# Mutating a nanobody against an archaeal alanyl-tRNA synthetase family protein

The starting design is a nanobody modelled with all three CDR loops and some framework residues against its target, an archaeal protein containing an alanyl-transfer RNA synthetase family domain.

Target sequence: MVTFALTKKLYWEKPYSQDFTAKIVGSDGTRVELDQTLFYPRGGGVSCDTGVLGDMKVEETSKDGDRILHTLESPPNFAVGQSVTGKIDWDRRHRLMRMHTAGHVLSALFYSGAKCLITGNQIDVDRSRMDFSLEVFDRSQIEDFVKEANKLITNDAPVKSYFLDRSEALKIPEMVKLAEAAPPVEAQLRIVEIAGIDRQADGGLHVAHLKEIGRIELLKLENKGKTNRRLYYHVTNA

Starting nanobody: QVQLQESGGGLVQPGGSLRLSCAASGTISSFNVMGWYRQAPGKERELVASIGLNDFAIYAESVEGRFTISRDNVKNTLYLQMNSLKPEDTAMYYCRDFFSGSWGQGTQVTVSS

Co-folded model of the target and the binder:
């Protein structure tokens, strides 16, 4: 099968790199496409990267189908075919990675401890949220899940990522149960495994070691309905 | 508090096999994530394998395909089956409970021709 050239996703191959070079392959107004990029686009509930391309600020990174669009502060001063240097805002990126992996650790414990699935999330720099359904609202149980998550983090339980063909990924029982939403459409799926307790398809970025998360702090619990609960959290240094 | 005791180490020739055991006692987390680490002389302790509640296992790249982690939840015993042993597998092997952070005393594995 012949595949057409897509933007190479450097953020999956080199998630700890902070700068890169690339060629401009498309330009429309303030939006630019590259042959490769470190800029992670908004997706899966996770906020996008910001940073610079050359001397121009990247305010937003997004996807349109298979295209990765870099929205600049103003129309670019560089042309299609030109090479540029990009730099992501690393403090923002690393904090999003910490928040995202923290959410996965919590999700695994909610499922393991209460068979409770997370029904929505939003991963941001300052705070993140998780939506879940739990028939009986029990604040102390939720607080205990946070304590247990922090034990796994403190003890630096392992994290691993790799790629599988879609057909192979769908044979994984955890993937079948979590695919109750829309099934993945990509030919290859990125798999993230945490501590032998969580394995799911996830295009987002994660820390390489759980101890990088620091510590999860529960900020707020909301009871938005009988079976519609929400928590807010952030991460601090250990 | 969790207490861990390893056994099953010893001297073996390259290509040989050993099975390590780790008996766990005390208050074990219902989430129950455990693993094996090893430490060679002059090196830092490194993860070899871990296993979670649903018996899903993660292995270090250096041992994948050769080692198998398993456990018996009735006996509260963790196992590491080590096949095709190499001299570089020589180390003190430690059992760990990830929720308490407890370590066992270790059991020596020596692979020498």

Numbering runs sequentially along each chain, without an antibody scheme. In CDR1, F31 lies against target helix residues L109, S112, G113, F145 and E148. In CDR2, F56 and I58 cover a patch around target E193, while R96, F98 and F99 of CDR3 gather near target N155.

All structures and outcomes here are computed predictions, not laboratory measurements. Each mutant is compared with the reference, the best design so far.

## G52R

Problem: G52 in CDR2 grazes target A195, G196 and I197. What does arginine do here?

Solution: G52R sharply decreases predicted affinity, and the mutant cannot be placed reliably. The site probably lacks room for a long, charged side chain.

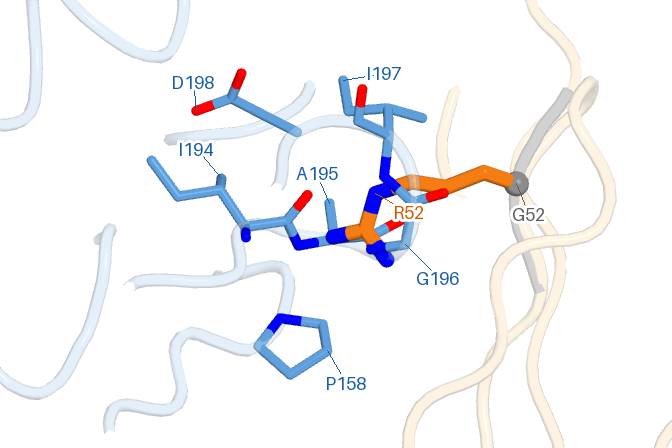
G52R overlaid on the earlier pose near target A195, G196 and I197, with the old residue gray, the new orange and the target's blue. Only one of the repeated predictions is pictured each time, with dashes for its possible hydrogen bonds; some don't hold up in repeat predictions, and the text doesn't count them.

## S100Q

Problem: S100 in CDR3 only brushes target N155. How does the longer glutamine fare?

Solution: With S100Q, predicted affinity decreases greatly. No dependable pose emerges, and serine's marginal contact does not explain why.

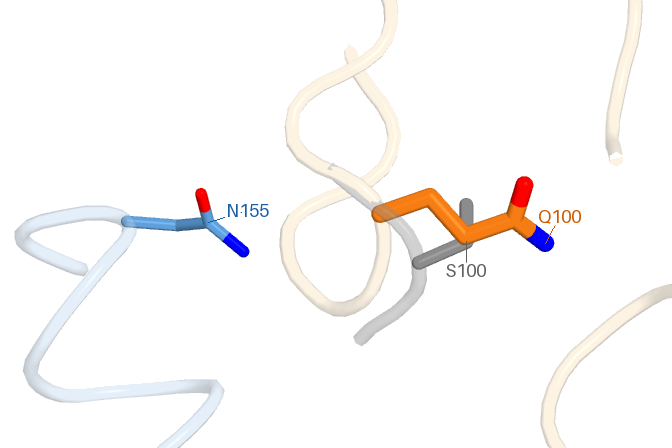
S100Q beside target N155.

## F56L

Problem: F56 in CDR2 rests on target E193, G196 and R199. What if leucine replaces it?

Solution: F56L greatly increases predicted affinity and becomes the reference. Leucine keeps target R199 but trades E193 and G196 for I197 and D198. Elsewhere, binder V33 gains target L152 and G196, binder S50 gains A195, and binder F98 loses P158. The smaller hydrophobic side chain may let the nanobody settle differently.

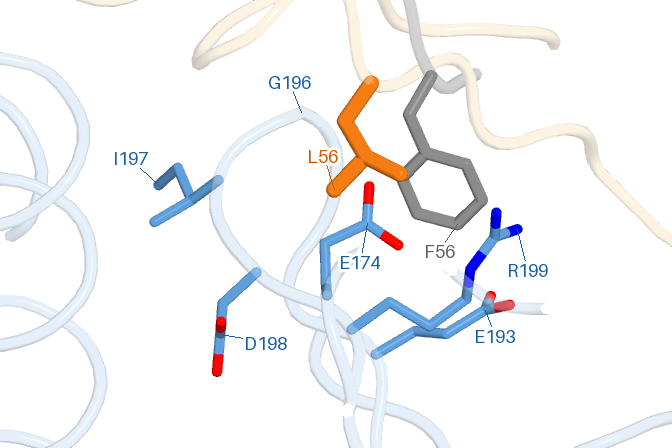
F56L with target E193, G196, I197, D198 and R199.

## F99N

Problem: F99 in CDR3 leans on target helix residues E148, K151 and L152. What follows from a change to asparagine?

Solution: F99N decreases predicted affinity. The backbone hydrogen bond to target N155 survives and binder V33 gains target I197, but the ring's helix contacts vanish. A short amide probably cannot cover that surface.

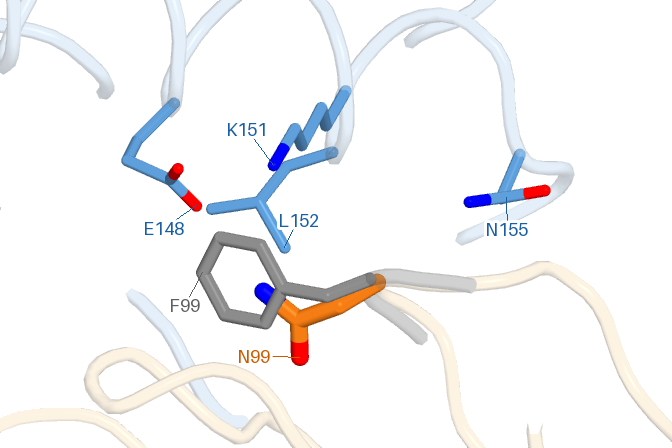
F99N with target E148, K151, L152 and N155.

## F98W

Problem: F98 in CDR3 touches target A157, and its backbone hydrogen-bonds to N155. What does tryptophan do?

Solution: Predicted affinity decreases steeply with F98W. The pose is too uncertain to read, so crowding by the larger ring is only a guess.

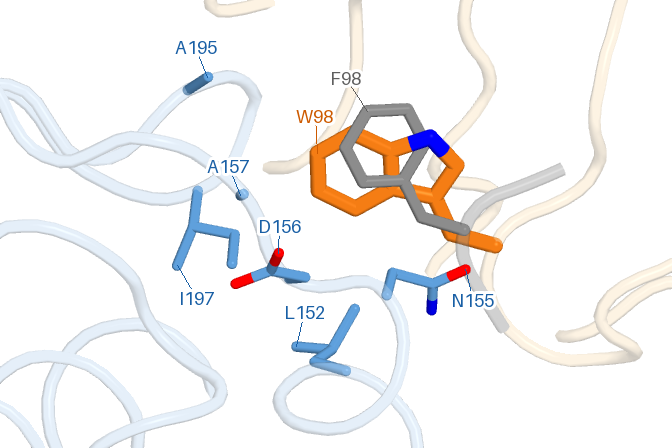
F98W near target L152, N155 and A157.

## S50L

Problem: S50 in CDR2 meets target A195 and hydrogen-bonds to the G196 backbone. How does leucine compare?

Solution: S50L brings a large decrease in predicted affinity. Leucine touches both residues but has no hydroxyl for the hydrogen bond, a likely cost. Binder V33, L56 and Y59 also lose their links to target G196, D198 and K160, respectively, although binder S29 gains a hydrogen bond to E148.

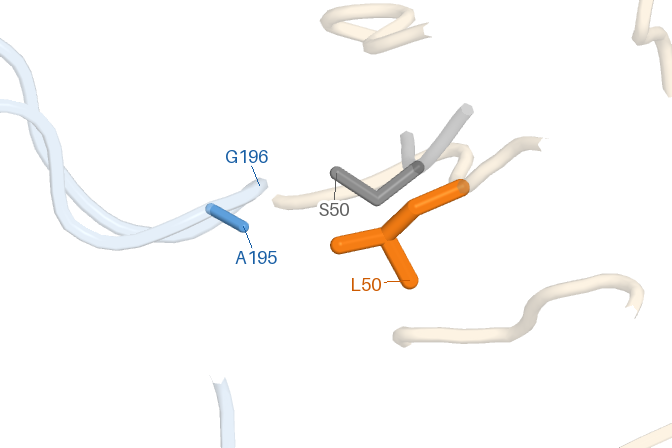
S50L beside target A195 and G196.

## L53I

Problem: L53 in CDR2 nestles among target A108, L109, S112 and I197, and bonds backbone to backbone with G196. Does switching isomers matter?

Solution: L53I strongly decreases predicted affinity. Isoleucine retains only S112 and I197, and both it and binder S50 lose their hydrogen bonds to G196. Gains elsewhere, including a salt bridge from binder E64 to target K160, do not compensate. Branching nearer the backbone may displace the loop.

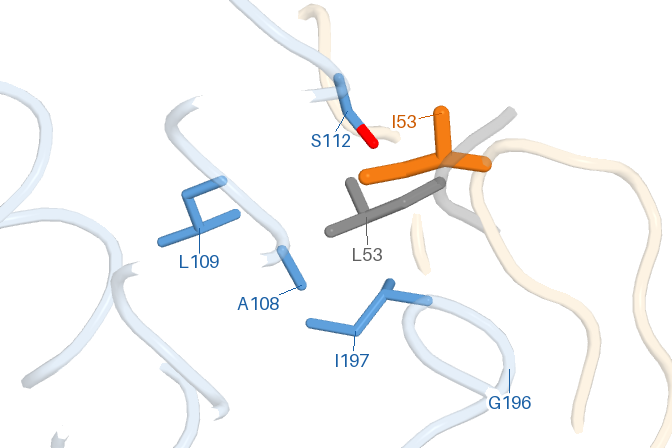
L53I among target A108, L109, S112, G196 and I197.

## A57I

Problem: A57 in CDR2 scarcely reaches target R199. What happens with isoleucine?

Solution: A57I increases predicted affinity, so the reference now carries F56L and A57I. The contacts do not explain the gain: I57 still only skims R199, binder I58 loses target A195, and binder Y59 loses its backbone hydrogen bond to K160.

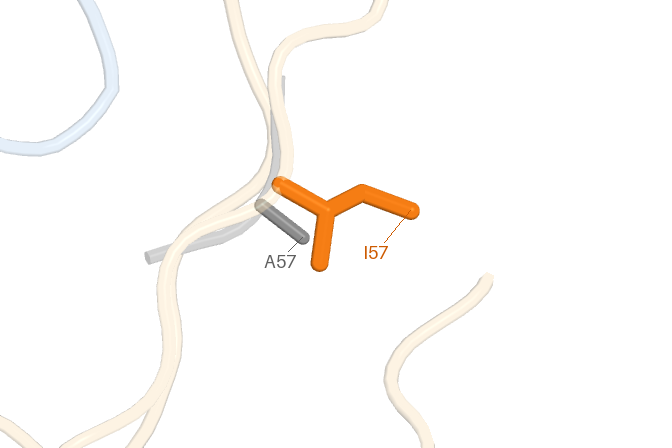
A57I, with no target residue close enough to draw.

## S50Q

Problem: What if binder S50 stays polar but lengthens to glutamine?

Solution: S50Q decreases predicted affinity by a wide margin. Glutamine rests on target G196, but its hydrogen bond goes to the A195 backbone instead. Binder L56 trades target I197 for G196, while binder V33 and F98 lose G196 and A157, respectively. The extra length probably disturbs a close fit.

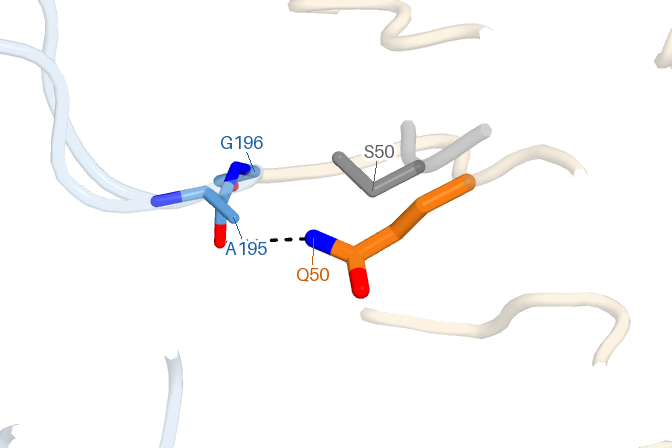
S50Q beside target A195 and G196.

## S50L with A57I present

Problem: How does leucine at binder position 50 fare in the current reference?

Solution: S50L again greatly decreases predicted affinity. Contact with target A195 and G196 replaces the hydrogen bond. Binder V33, L56 and F98 change as they do with glutamine, and binder F99 gains target L109. Together, these mutants suggest that serine's small size matters alongside its hydroxyl.

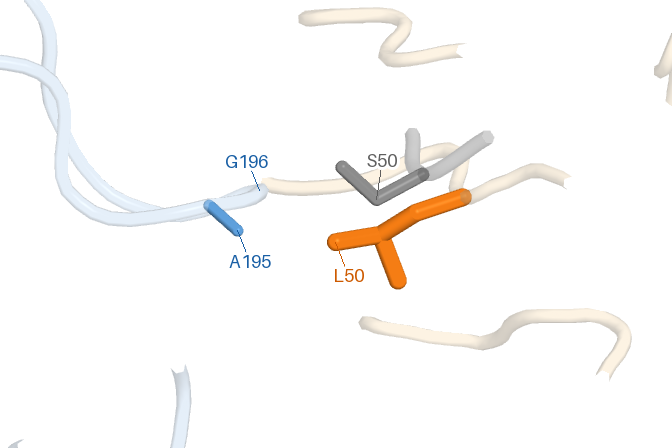
S50L with target A195 and G196.

## F98W with A57I present

Problem: What does tryptophan at binder position 98 do in this background?

Solution: F98W sharply decreases predicted affinity here too. It spreads over target L152, N155, A157, A195 and G196, and binder I58 regains A195. However, the backbones of binder residues 98 and 99 lose their hydrogen bonds to N155, and binder R96 bonds to N155 without holding its backbone. Broader contact apparently cannot repay the disrupted network.

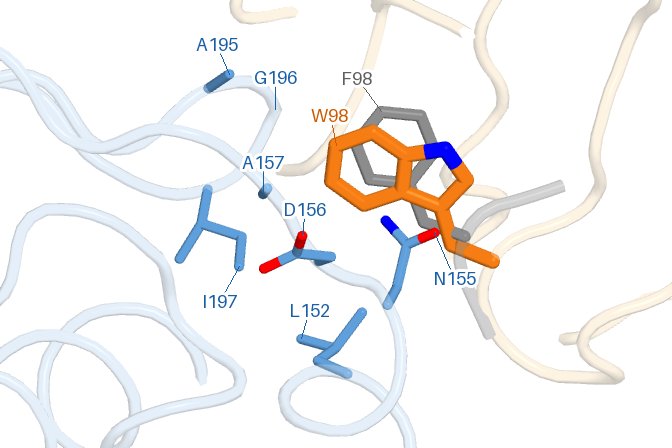
F98W among target L152, N155, A157, A195 and G196.

## I58H

Problem: I58 in CDR2 sits against target E193. What is the effect of histidine?

Solution: Predicted affinity decreases with I58H. Histidine hydrogen-bonds to E193 and touches target K160 and A195, while binder L56 gains G196, so the contacts alone give no explanation. Burying a polar ring may cost more than the bond returns.

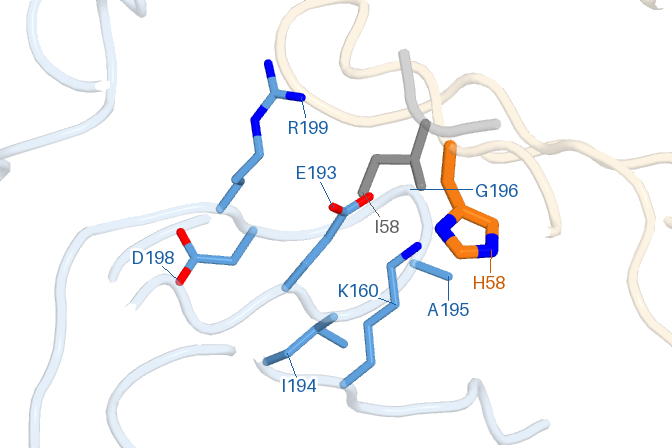
I58H near target K160, E193 and A195.

## F99Y

Problem: What does adding a hydroxyl to binder F99 do?

Solution: F99Y decreases predicted affinity. Contacts with target E148, K151, L152 and N155 are unchanged and do not account for this. Taken with F99N, the result suggests a preference for a nonpolar side chain.

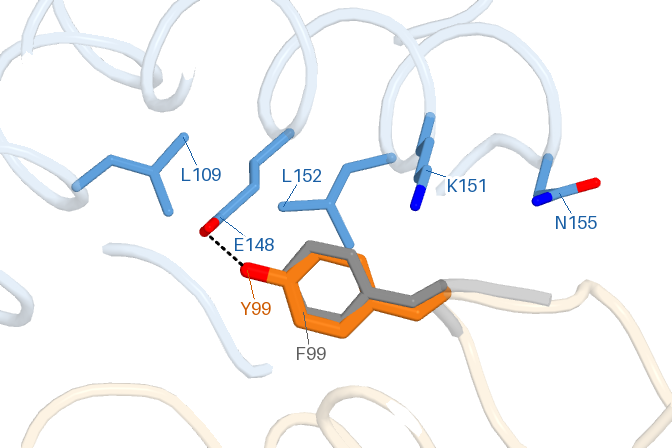
F99Y with target L109, E148, K151, L152 and N155.

## L56F

Problem: With I57 next door, what happens when binder position 56 returns to phenylalanine?

Solution: L56F causes a large decrease in predicted affinity. The ring keeps target I197, D198 and R199 and adds G196, so leucine's advantage probably lies in size or shape rather than in which residues it reaches.

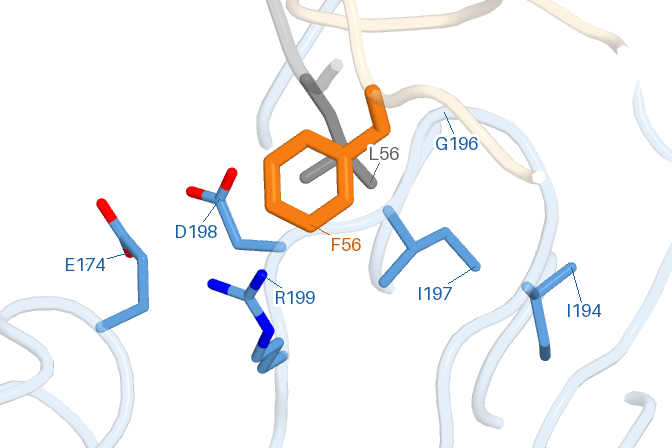
L56F with target G196, I197, D198 and R199.

## The final design

The best design carries F56L and A57I. Its modelled interface is confident, and its predicted affinity is far higher than at the start.

Final nanobody: QVQLQESGGGLVQPGGSLRLSCAASGTISSFNVMGWYRQAPGKERELVASIGLNDLIIYAESVEGRFTISRDNVKNTLYLQMNSLKPEDTAMYYCRDFFSGSWGQGTQVTVSS

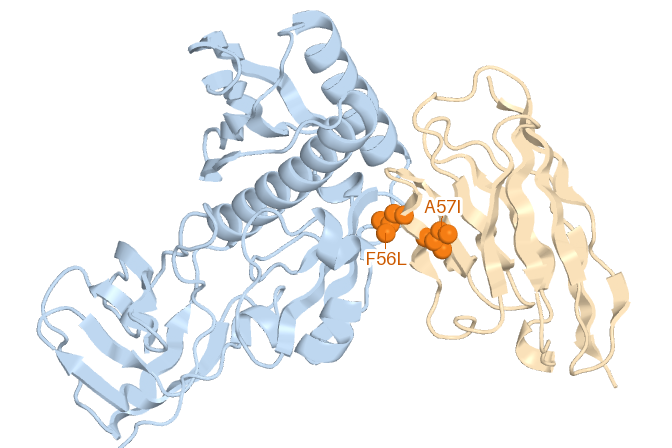
The final complex, with the target pale blue, the binder pale orange and the side chains changed by F56L and A57I as orange spheres.

## What this target wants

The predictions favor a CDR2 fitted closely to the target stretch from E193 to R199. On the binder, that means a small hydrogen-bonding serine at 50, glycine at 52, leucines at 53 and 56, and isoleucines at 57 and 58, although the benefit at 57 is unexplained.

In CDR3, they favor phenylalanines at 98 and 99, whose backbones join R96 in hydrogen-bonding to target N155. Binder F31 covers the target helices, but no alternative is tested there.

The predictions argue against added bulk at binder positions 50, 52, 56, 98 and 100, branching near the backbone at 53, and more polar side chains at 58 and 99. They favor preserving the hydrogen bonds to target G196 and N155 over simply touching more residues.